# Side chains at the interface of a DUF4142 minibinder

The surface covered by the binder was mostly helical, with a short stretch of loop, and it mixed small hydrophobic side chains with tyrosines and polar or charged groups. It belonged to a DUF4142 domain-containing protein from Acidocella sp.

Target sequence: MKKNLGMLALLAVGVAGCSTSAQAPESASLSGADLEALTAAYQLITFDMAECTLVQRQNLGLTVQPVATKICADAQHYQPMLEMLAARHDVTLPNTLRYDLEAQYVALSYHPTPNLAVNYLNDQIGSHEQALAVFRYTAGTTADPDIKTLYQSAVPLVEQNLASLRQALAATPQ

Starting minibinder, 73 residues: SRQRRYYRESRAAILDLVREYSERELAEFIREQNREFARSSASGASDEELGEQFRFIFIVIDIADRRARRAAA

Predicted structure:
């Protein structure tokens, strides 16, 4: 019941998004670059949440488990802030994983336990490298003060997670 | 490269670049672009270079996603 209601709401928002790209709301909408940056950040954070949720119930060991827990907490904190910004600007956010990130998530879901931690760390390093580029570049170029503030605040958290991920990978036998 | 920078700045040019790619070729292209991004990051490329490179990759992925959804409809 709730899943069906959520899908119907997303379809309606999807139609509104198409209208926004076509004709009427140029004066009310974000710049194309800001729309791209908002969407990109949301897709990366959604992927981070999906992967940490997948692996949290598994034994990643003492080195990796705290990093996964932190990433989950950060994603849970930032995801609704991005949703609020999107709603404020009448932006439709995607409700599915980004094309290439979905492939990574599916691949991770089939990995046997010995390789799960290494594959998780590599996925998350890639995601955090991209997130850092999005947050730093957008914070330096955006005219929207809410996007600037949010993305600036995210930079040190992504930097911390990326360092922890790299350190965990270096400490994990391969 | 200079070709990649040109394409980062124009969605229309990127559409032209990948117009004739099959779905398999486009997926392979995206994987290669993600690998190149990782190499650039590891080699210490500037924030501006990484941001522009990511923007190119993001546009390619968006094109691929829209094609996949149209084919499924």
């Amino acid at each position: 019941m709730k899943k069906n209601l959520g899908m119907l709401a997303l379809l309606a928002v999807g139609v509104a998004g198409c209208s926004t790209s076509a004709q009427a709301p140029e004066s009310a909408s974000l710049s194309g670059a800001d729309l791209e940056a908002l969407t990109a950040a949301y897709q990366l954070i959604t992927f981070d949440m999906a992967e940490c949720t997948l692996v949290q119930r598994q034994n990643l060991g003492l080195t990796v488990q705290p990093v996964a827990t932190k990433i989950c907490a950060d994603a849970q904190h930032y995801q609704p802030m991005l949703e609020m910004l999107a709603a404020r600007h009448d932006v439709t956010l995607p409700n599915t994983l980004r094309y290439d990130l979905e492939a990574q998530y599916v691949a991770l879901s089939y990995h046997p336990t010995p390789n799960l931690a290494v594959n998780y760390l590599n996925d998350q390093i890639g995601s955090h490298e991209q997130a850092l580029a999005v947050f730093r570049y957008t914070a330096g170029t955006t005219a929207d003060p809410d996007i600037k503030t949010l993305y600036q605040s995210a930079v040190p958290l992504v930097e911390q997670n990326l360092a922890s991920l790299r350190q965990a990978l270096a400490a994990t036998p391969q | 490269s200079r070709q990649r920078r040109y394409y980062r700045e124009s969605r229309a040019a990127i559409l032209d670049l990948v117009r004739e790619y099959s779905e398999r070729e486009l997926a392979e292209f995206i994987r290669e672009q993600n690998r190149e991004f990782a190499r650039s990051s590891a080699s210490g490329a500037s924030d501006e270079e990484l941001g522009e490179q990511f923007r190119f990759i993001f546009i390619v992925i968006d094109i691929a996603d829209r094609r996949a959804r149209r084919a499924a409809a």

All structures here were computed, and each outcome reflects a predicted assessment of the interface, with no affinity measured. Every variant was built from the working design, the best one so far, and compared with it.

## The central contacts

The first variant carried I30→W in binder helix 3, where the isoleucine had packed against target Y99 and D100. The mutation was predicted to weaken binding greatly. No reliable arrangement of the complex emerged, suggesting that an indole was too bulky for the space a compact, branched side chain had filled.

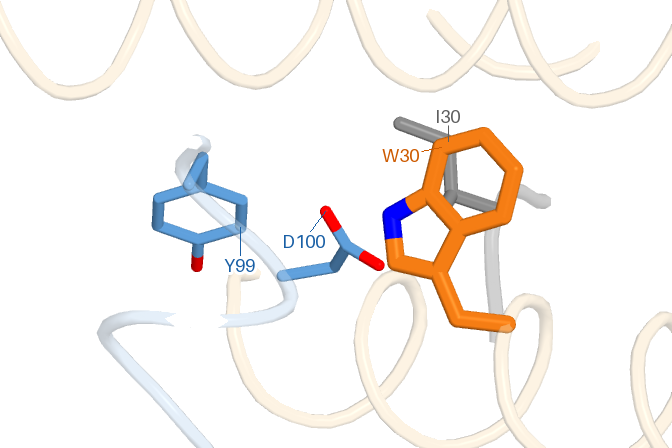
Close-up of I30→W beside target Y99 and D100, with the old side chain gray, the new one orange and target residues blue. Throughout, dashed lines are the polar contacts of just the one model drawn; the text follows the consensus of the predictions, so the two can differ.

F54→V + F58→Y changed two aromatics in helix 4. F54 had rested on target A40, Q130 and V134, and F58 on target E36, T39 and A40. The pair was expected to hurt binding. Both new residues lost A40 while keeping the other partners, the binder shifted, and its A68 left target Y99. Uncovering the alanine may have been costly, although the two mutations could not be judged separately.

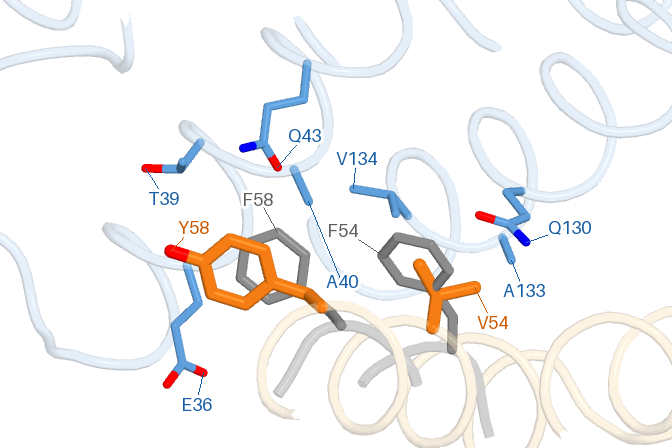
F54→V + F58→Y with target E36, T39, A40, Q43, Q130, A133 and V134.

D62→Q replaced a helix 4 aspartate that had no stable contact with the target. It was predicted to strengthen binding and entered the working design. The glutamine made no stable contact either, but binder F58 gained packing against target R98. Removing a negative charge near a partly acidic surface may have helped, as may glutamine's greater preference for helices.

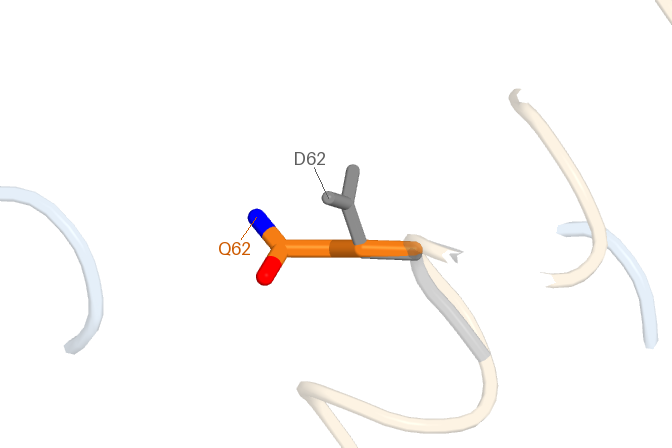
D62→Q, with the old binder overlaid on the new pose and no target residue near enough to draw.

F54→W enlarged the ring lying against target A40, Q130 and V134. Predicted binding fell sharply. The tryptophan kept all three partners and also reached target R98, so the contacts alone did not explain the loss. The larger ring may have fitted less comfortably despite touching more.

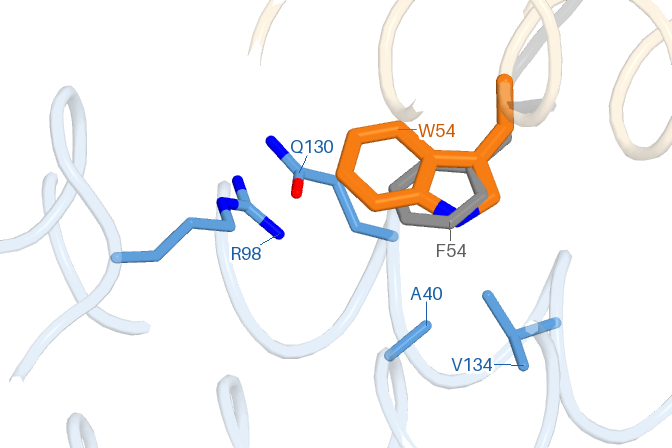
F54→W among target A40, R98, Q130 and V134.

## Along helix 3

R5→E + F37→L combined a charge reversal in helix 1, away from the interface, with replacement of a helix 3 ring that had covered target E129, Q130 and A133. This variant was expected to hurt binding badly. E5 stayed out of contact, and L37 only grazed A133. As the binder shifted, its N34 lost both hydrogen bonds and its I30 left target Y99. Loss of the broad aromatic face was the likelier cause, though it was not tested alone.

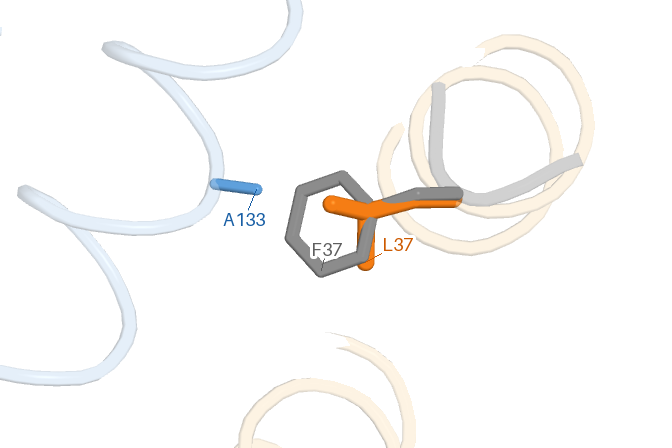
F37→L near target A133, with the old binder overlaid on the new pose.

N34→H + R55→K altered two polar contacts. Binder N34 had hydrogen-bonded to target D100 and Q130, while R55 in helix 4 had formed a salt bridge with target E36. The prediction was for much weaker binding. The binder adopted a different pose, with H34 hydrogen-bonding to target R98 and packing on R98 and Q130, and K55 scarcely reaching E36. Both replacements remained polar, but apparently lacked the geometry of the originals.

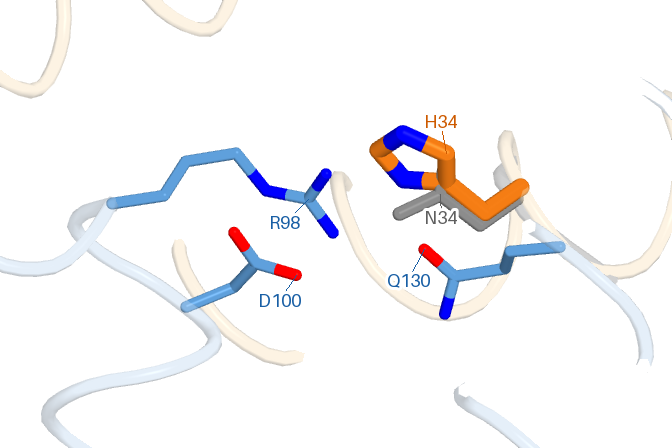
N34→H with target R98, D100 and Q130, the old binder overlaid on the new pose.

A27→L + I30→Y enlarged neighbouring helix 3 residues. A27 had brushed target Y99, and I30 had packed on Y99 and D100. Together they were predicted to weaken binding severely. The complex could not be modelled with confidence. As with tryptophan, an aromatic ring at position 30 may have crowded the site, though the leucine could also have contributed.

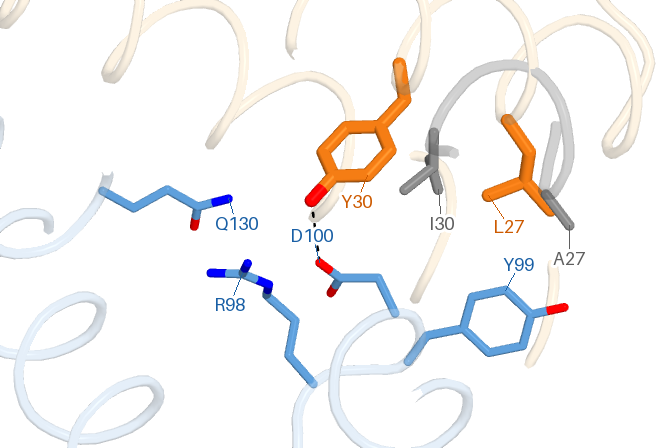
A27→L + I30→Y beside target R98, Y99, D100 and Q130.

## The margins of the contact

G51→F + I61→G added one side chain to helix 4 and removed another. G51 had lightly touched target A133 and Y137, whereas I61 had packed on target R98 and D100. Predicted binding was essentially unchanged, and the pair was not kept. F51 packed on target V134 and Y137, while G61 only skimmed R98 and Y99. Binder F54 gained target L44, and F58 lost R98. Packing gained at one end may have offset packing lost at the other.

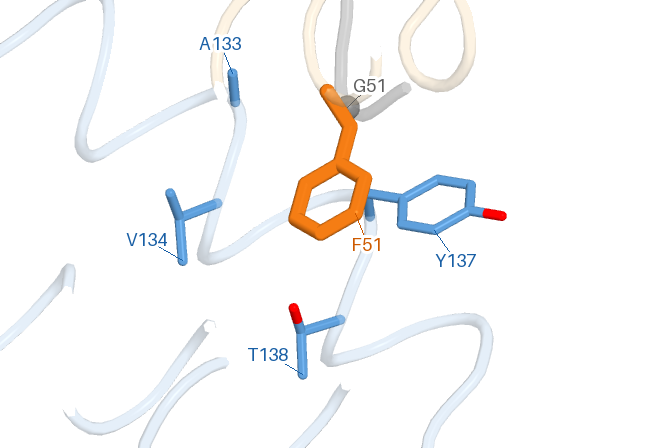
G51→F against target A133, V134, Y137 and T138.

In L50→Y, the original helix 4 leucine had made only glancing contact with target A133. The mutation was expected to hurt binding substantially. No dependable pose was found. A lightly contacting residue need not have room to grow, and the tyrosine may have collided with the target helix or disturbed the binder's own packing.

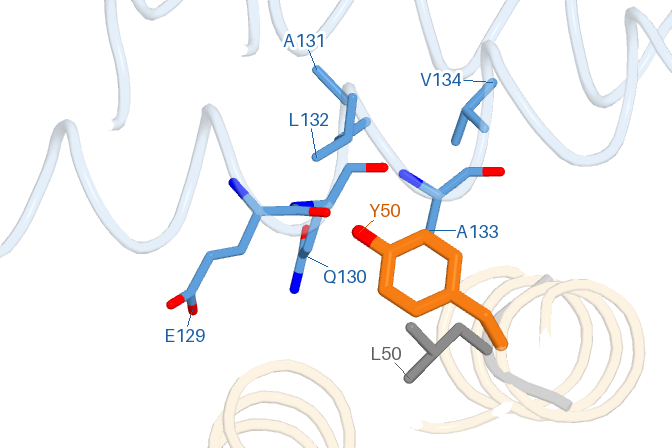
L50→Y near target residues E129 to V134, with the variant overlaid on the earlier design's pose.

E23→R + A64→V changed two neighbours of target Y99, which E23 in helix 3 had brushed and A64 in helix 4 had packed against. This combination was predicted to weaken binding. R23 made no lasting contact, while V64 stayed on the tyrosine. The pose shifted, giving binder D65 a hydrogen bond to the Y99 backbone but separating I61 from target D100. Valine's extra bulk may have displaced the helix, although the charge reversal could also have mattered.

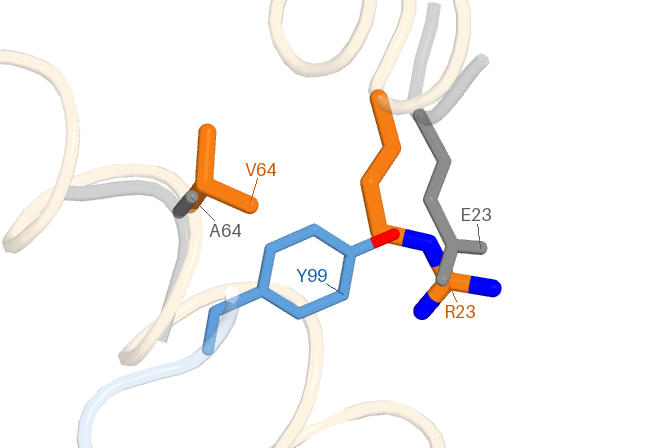
E23→R + A64→V around target Y99, with the old binder overlaid on the new pose.

## Along helix 4

R55→M put a neutral side chain in place of the arginine paired with target E36. A large loss of binding was predicted. Methionine still packed on the glutamate but could form no salt bridge, and binder I30 lost contact with target D100. Considered alongside the lysine variant, this suggested that the position benefited from both charge and arginine's reach.

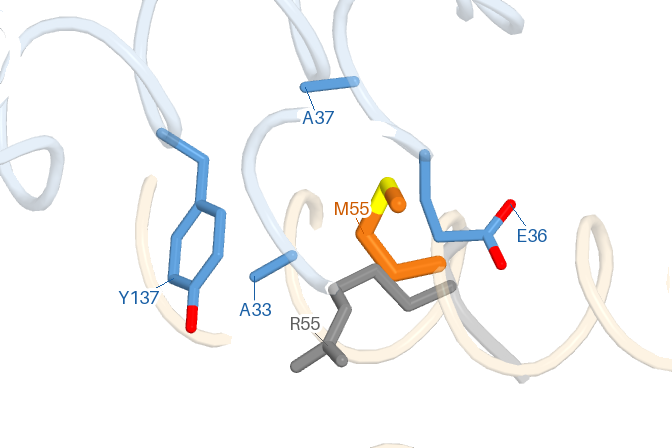
R55→M with target A33, E36, A37 and Y137.

F58→L replaced the ring that spanned target E36, T39, A40 and R98. It was expected to hurt binding considerably. Leucine retained only R98, and binder F54 also lost A40. Hydrophobicity alone seemed insufficient. As in the earlier tyrosine variant, A40 lost contact with both positions, suggesting that the two phenylalanines fitted the surface as a pair.

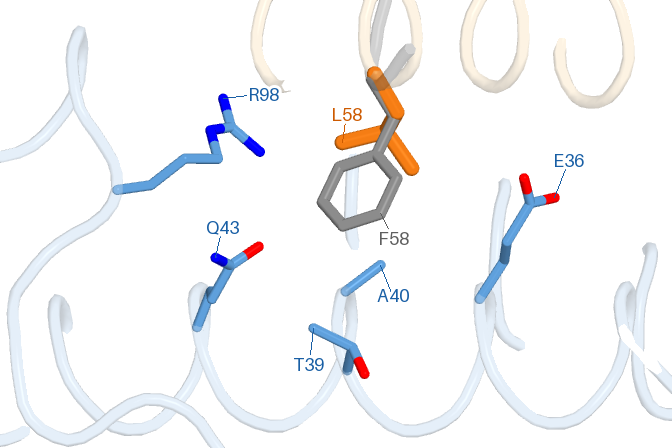
F58→L facing target E36, T39, A40, Q43 and R98.

D47→R + I59→L changed an aspartate that had packed and formed a salt bridge with target R136, together with an isoleucine that had grazed target E36. Binding was predicted to be far weaker. R47 hydrogen-bonded to the backbone of target G140 and packed on T141, while L59 made no stable contact.

In the shifted pose, binder E23 hydrogen-bonded to target Y99 and A27 packed on D100. However, binder I30, N34 and F37 lost their contacts with target Y99, D100 and E129, respectively. Repulsion between the two arginines was a plausible cause, though the charge reversal was not isolated.

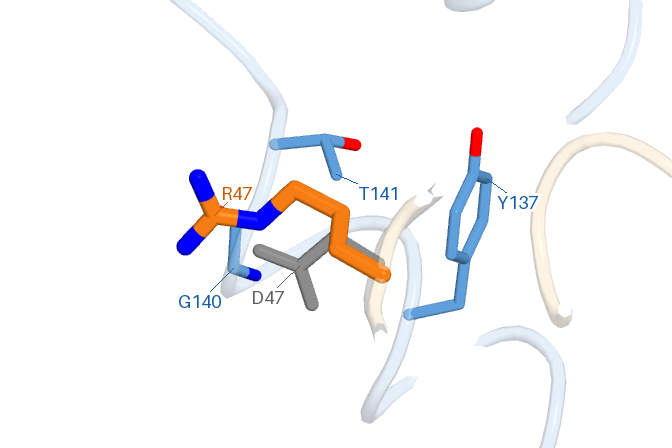
D47→R near target Y137, G140 and T141, with the old binder overlaid on the new pose.

## The face of the target helix around Q130

S41→R lengthened a helix 3 residue that had just reached target E129. The mutation was predicted to weaken binding drastically. The model gave no trustworthy placement for the binder. Although opposite charges might have paired, arginine may have been too large, or too close to target R166.

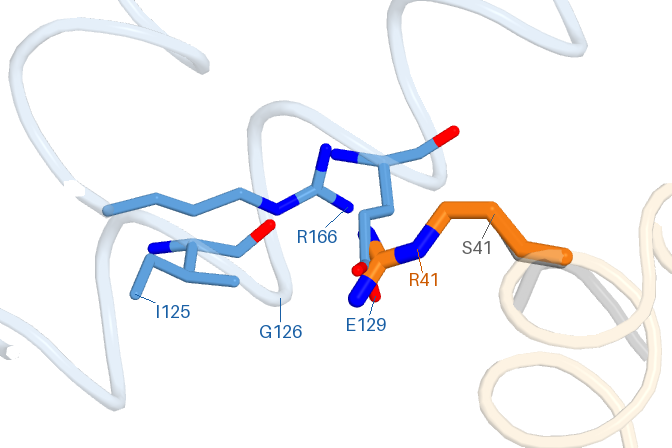
S41→R near target I125, G126, E129 and R166, with the variant overlaid on the earlier design's pose.

F54→S placed a small polar group where the ring had met target A40, Q130 and V134. This was expected to hurt binding greatly. The docking of the two chains became uncertain, probably because serine could not cover the hydrophobic patch. With the valine and tryptophan variants, it pointed to a narrow preference for phenylalanine's size and shape.

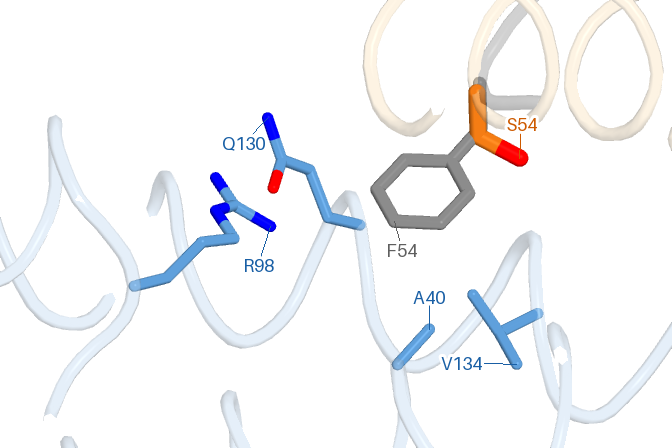
F54→S with target A40, R98, Q130 and V134, the variant overlaid on the earlier design's pose.

F37→H + A64→N introduced polar groups at two packing positions, where F37 had covered target E129, Q130 and A133, and A64 had met target Y99. Predicted binding was again much weaker. No convincing pose remained. The result was consistent with preferences for a broad nonpolar ring at 37 and a small side chain at 64, without showing which mattered more.

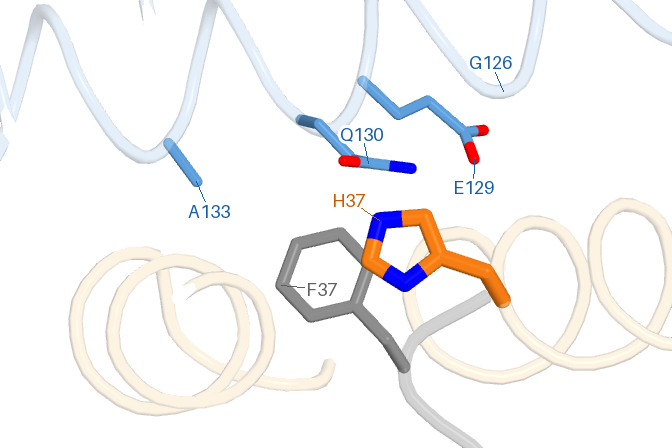
F37→H beside target G126, E129, Q130 and A133.

## The binder's N-terminal region

E9→L + A13→E changed a loop residue and a helix 2 residue, neither in steady contact with the target. The pair was predicted to strengthen binding and was carried forward. Neither new side chain made a steady contact, so any benefit was presumably indirect, perhaps through the local fold, and could not be assigned to one mutation.

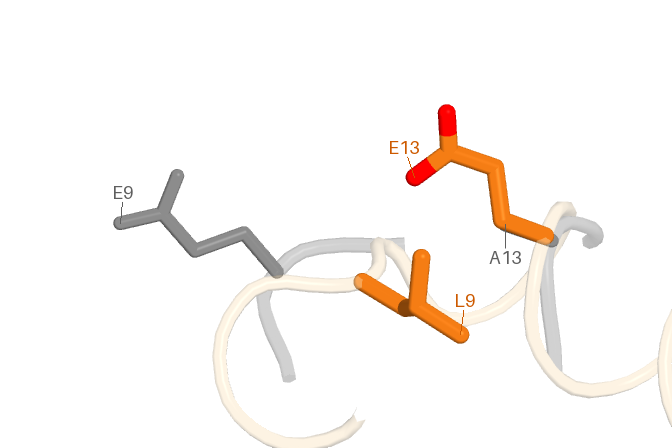
E9→L + A13→E, with the old binder overlaid on the new pose and no target residue near enough to draw.

## The interface as a whole

The best design carried E9→L + A13→E + D62→Q and was predicted to bind much more strongly than the starting sequence.

Final sequence: SRQRRYYRLSRAEILDLVREYSERELAEFIREQNREFARSSASGASDEELGEQFRFIFIVIQIADRRARRAAA

Its confidently modelled interface retained most of the original contacts. Binder R11 now formed the salt bridge with target E36, R55 was no longer among the steady contacts, and binder E48 packed on target Y137.

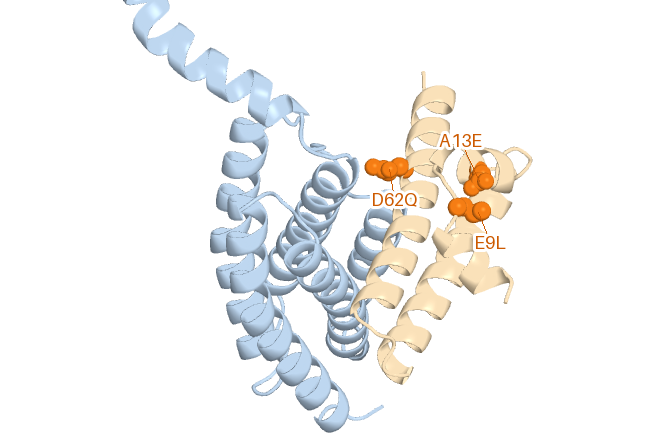
The final complex, with the target pale blue, the binder pale orange and side chains that differ from the start shown as orange spheres.

The predictions favored phenylalanine at binder positions 54 and 58, covering target A40 and its surroundings, and, less directly, at 37 over target E129, Q130 and A133. Around target R98, Y99 and D100, they favored compact nonpolar residues, represented by binder I30, I61, A64 and A68. The preferred polar contacts were asparagine at 34 bridging target D100 and Q130, aspartate at 47 facing R136, and an arginine within reach of E36.

The changes to avoid were larger side chains at binder positions 30, 41 and 50, smaller or larger substitutes for the interface phenylalanines, and loss of complementary charge. The predicted gains came from leaving the contact residues intact and changing positions outside them.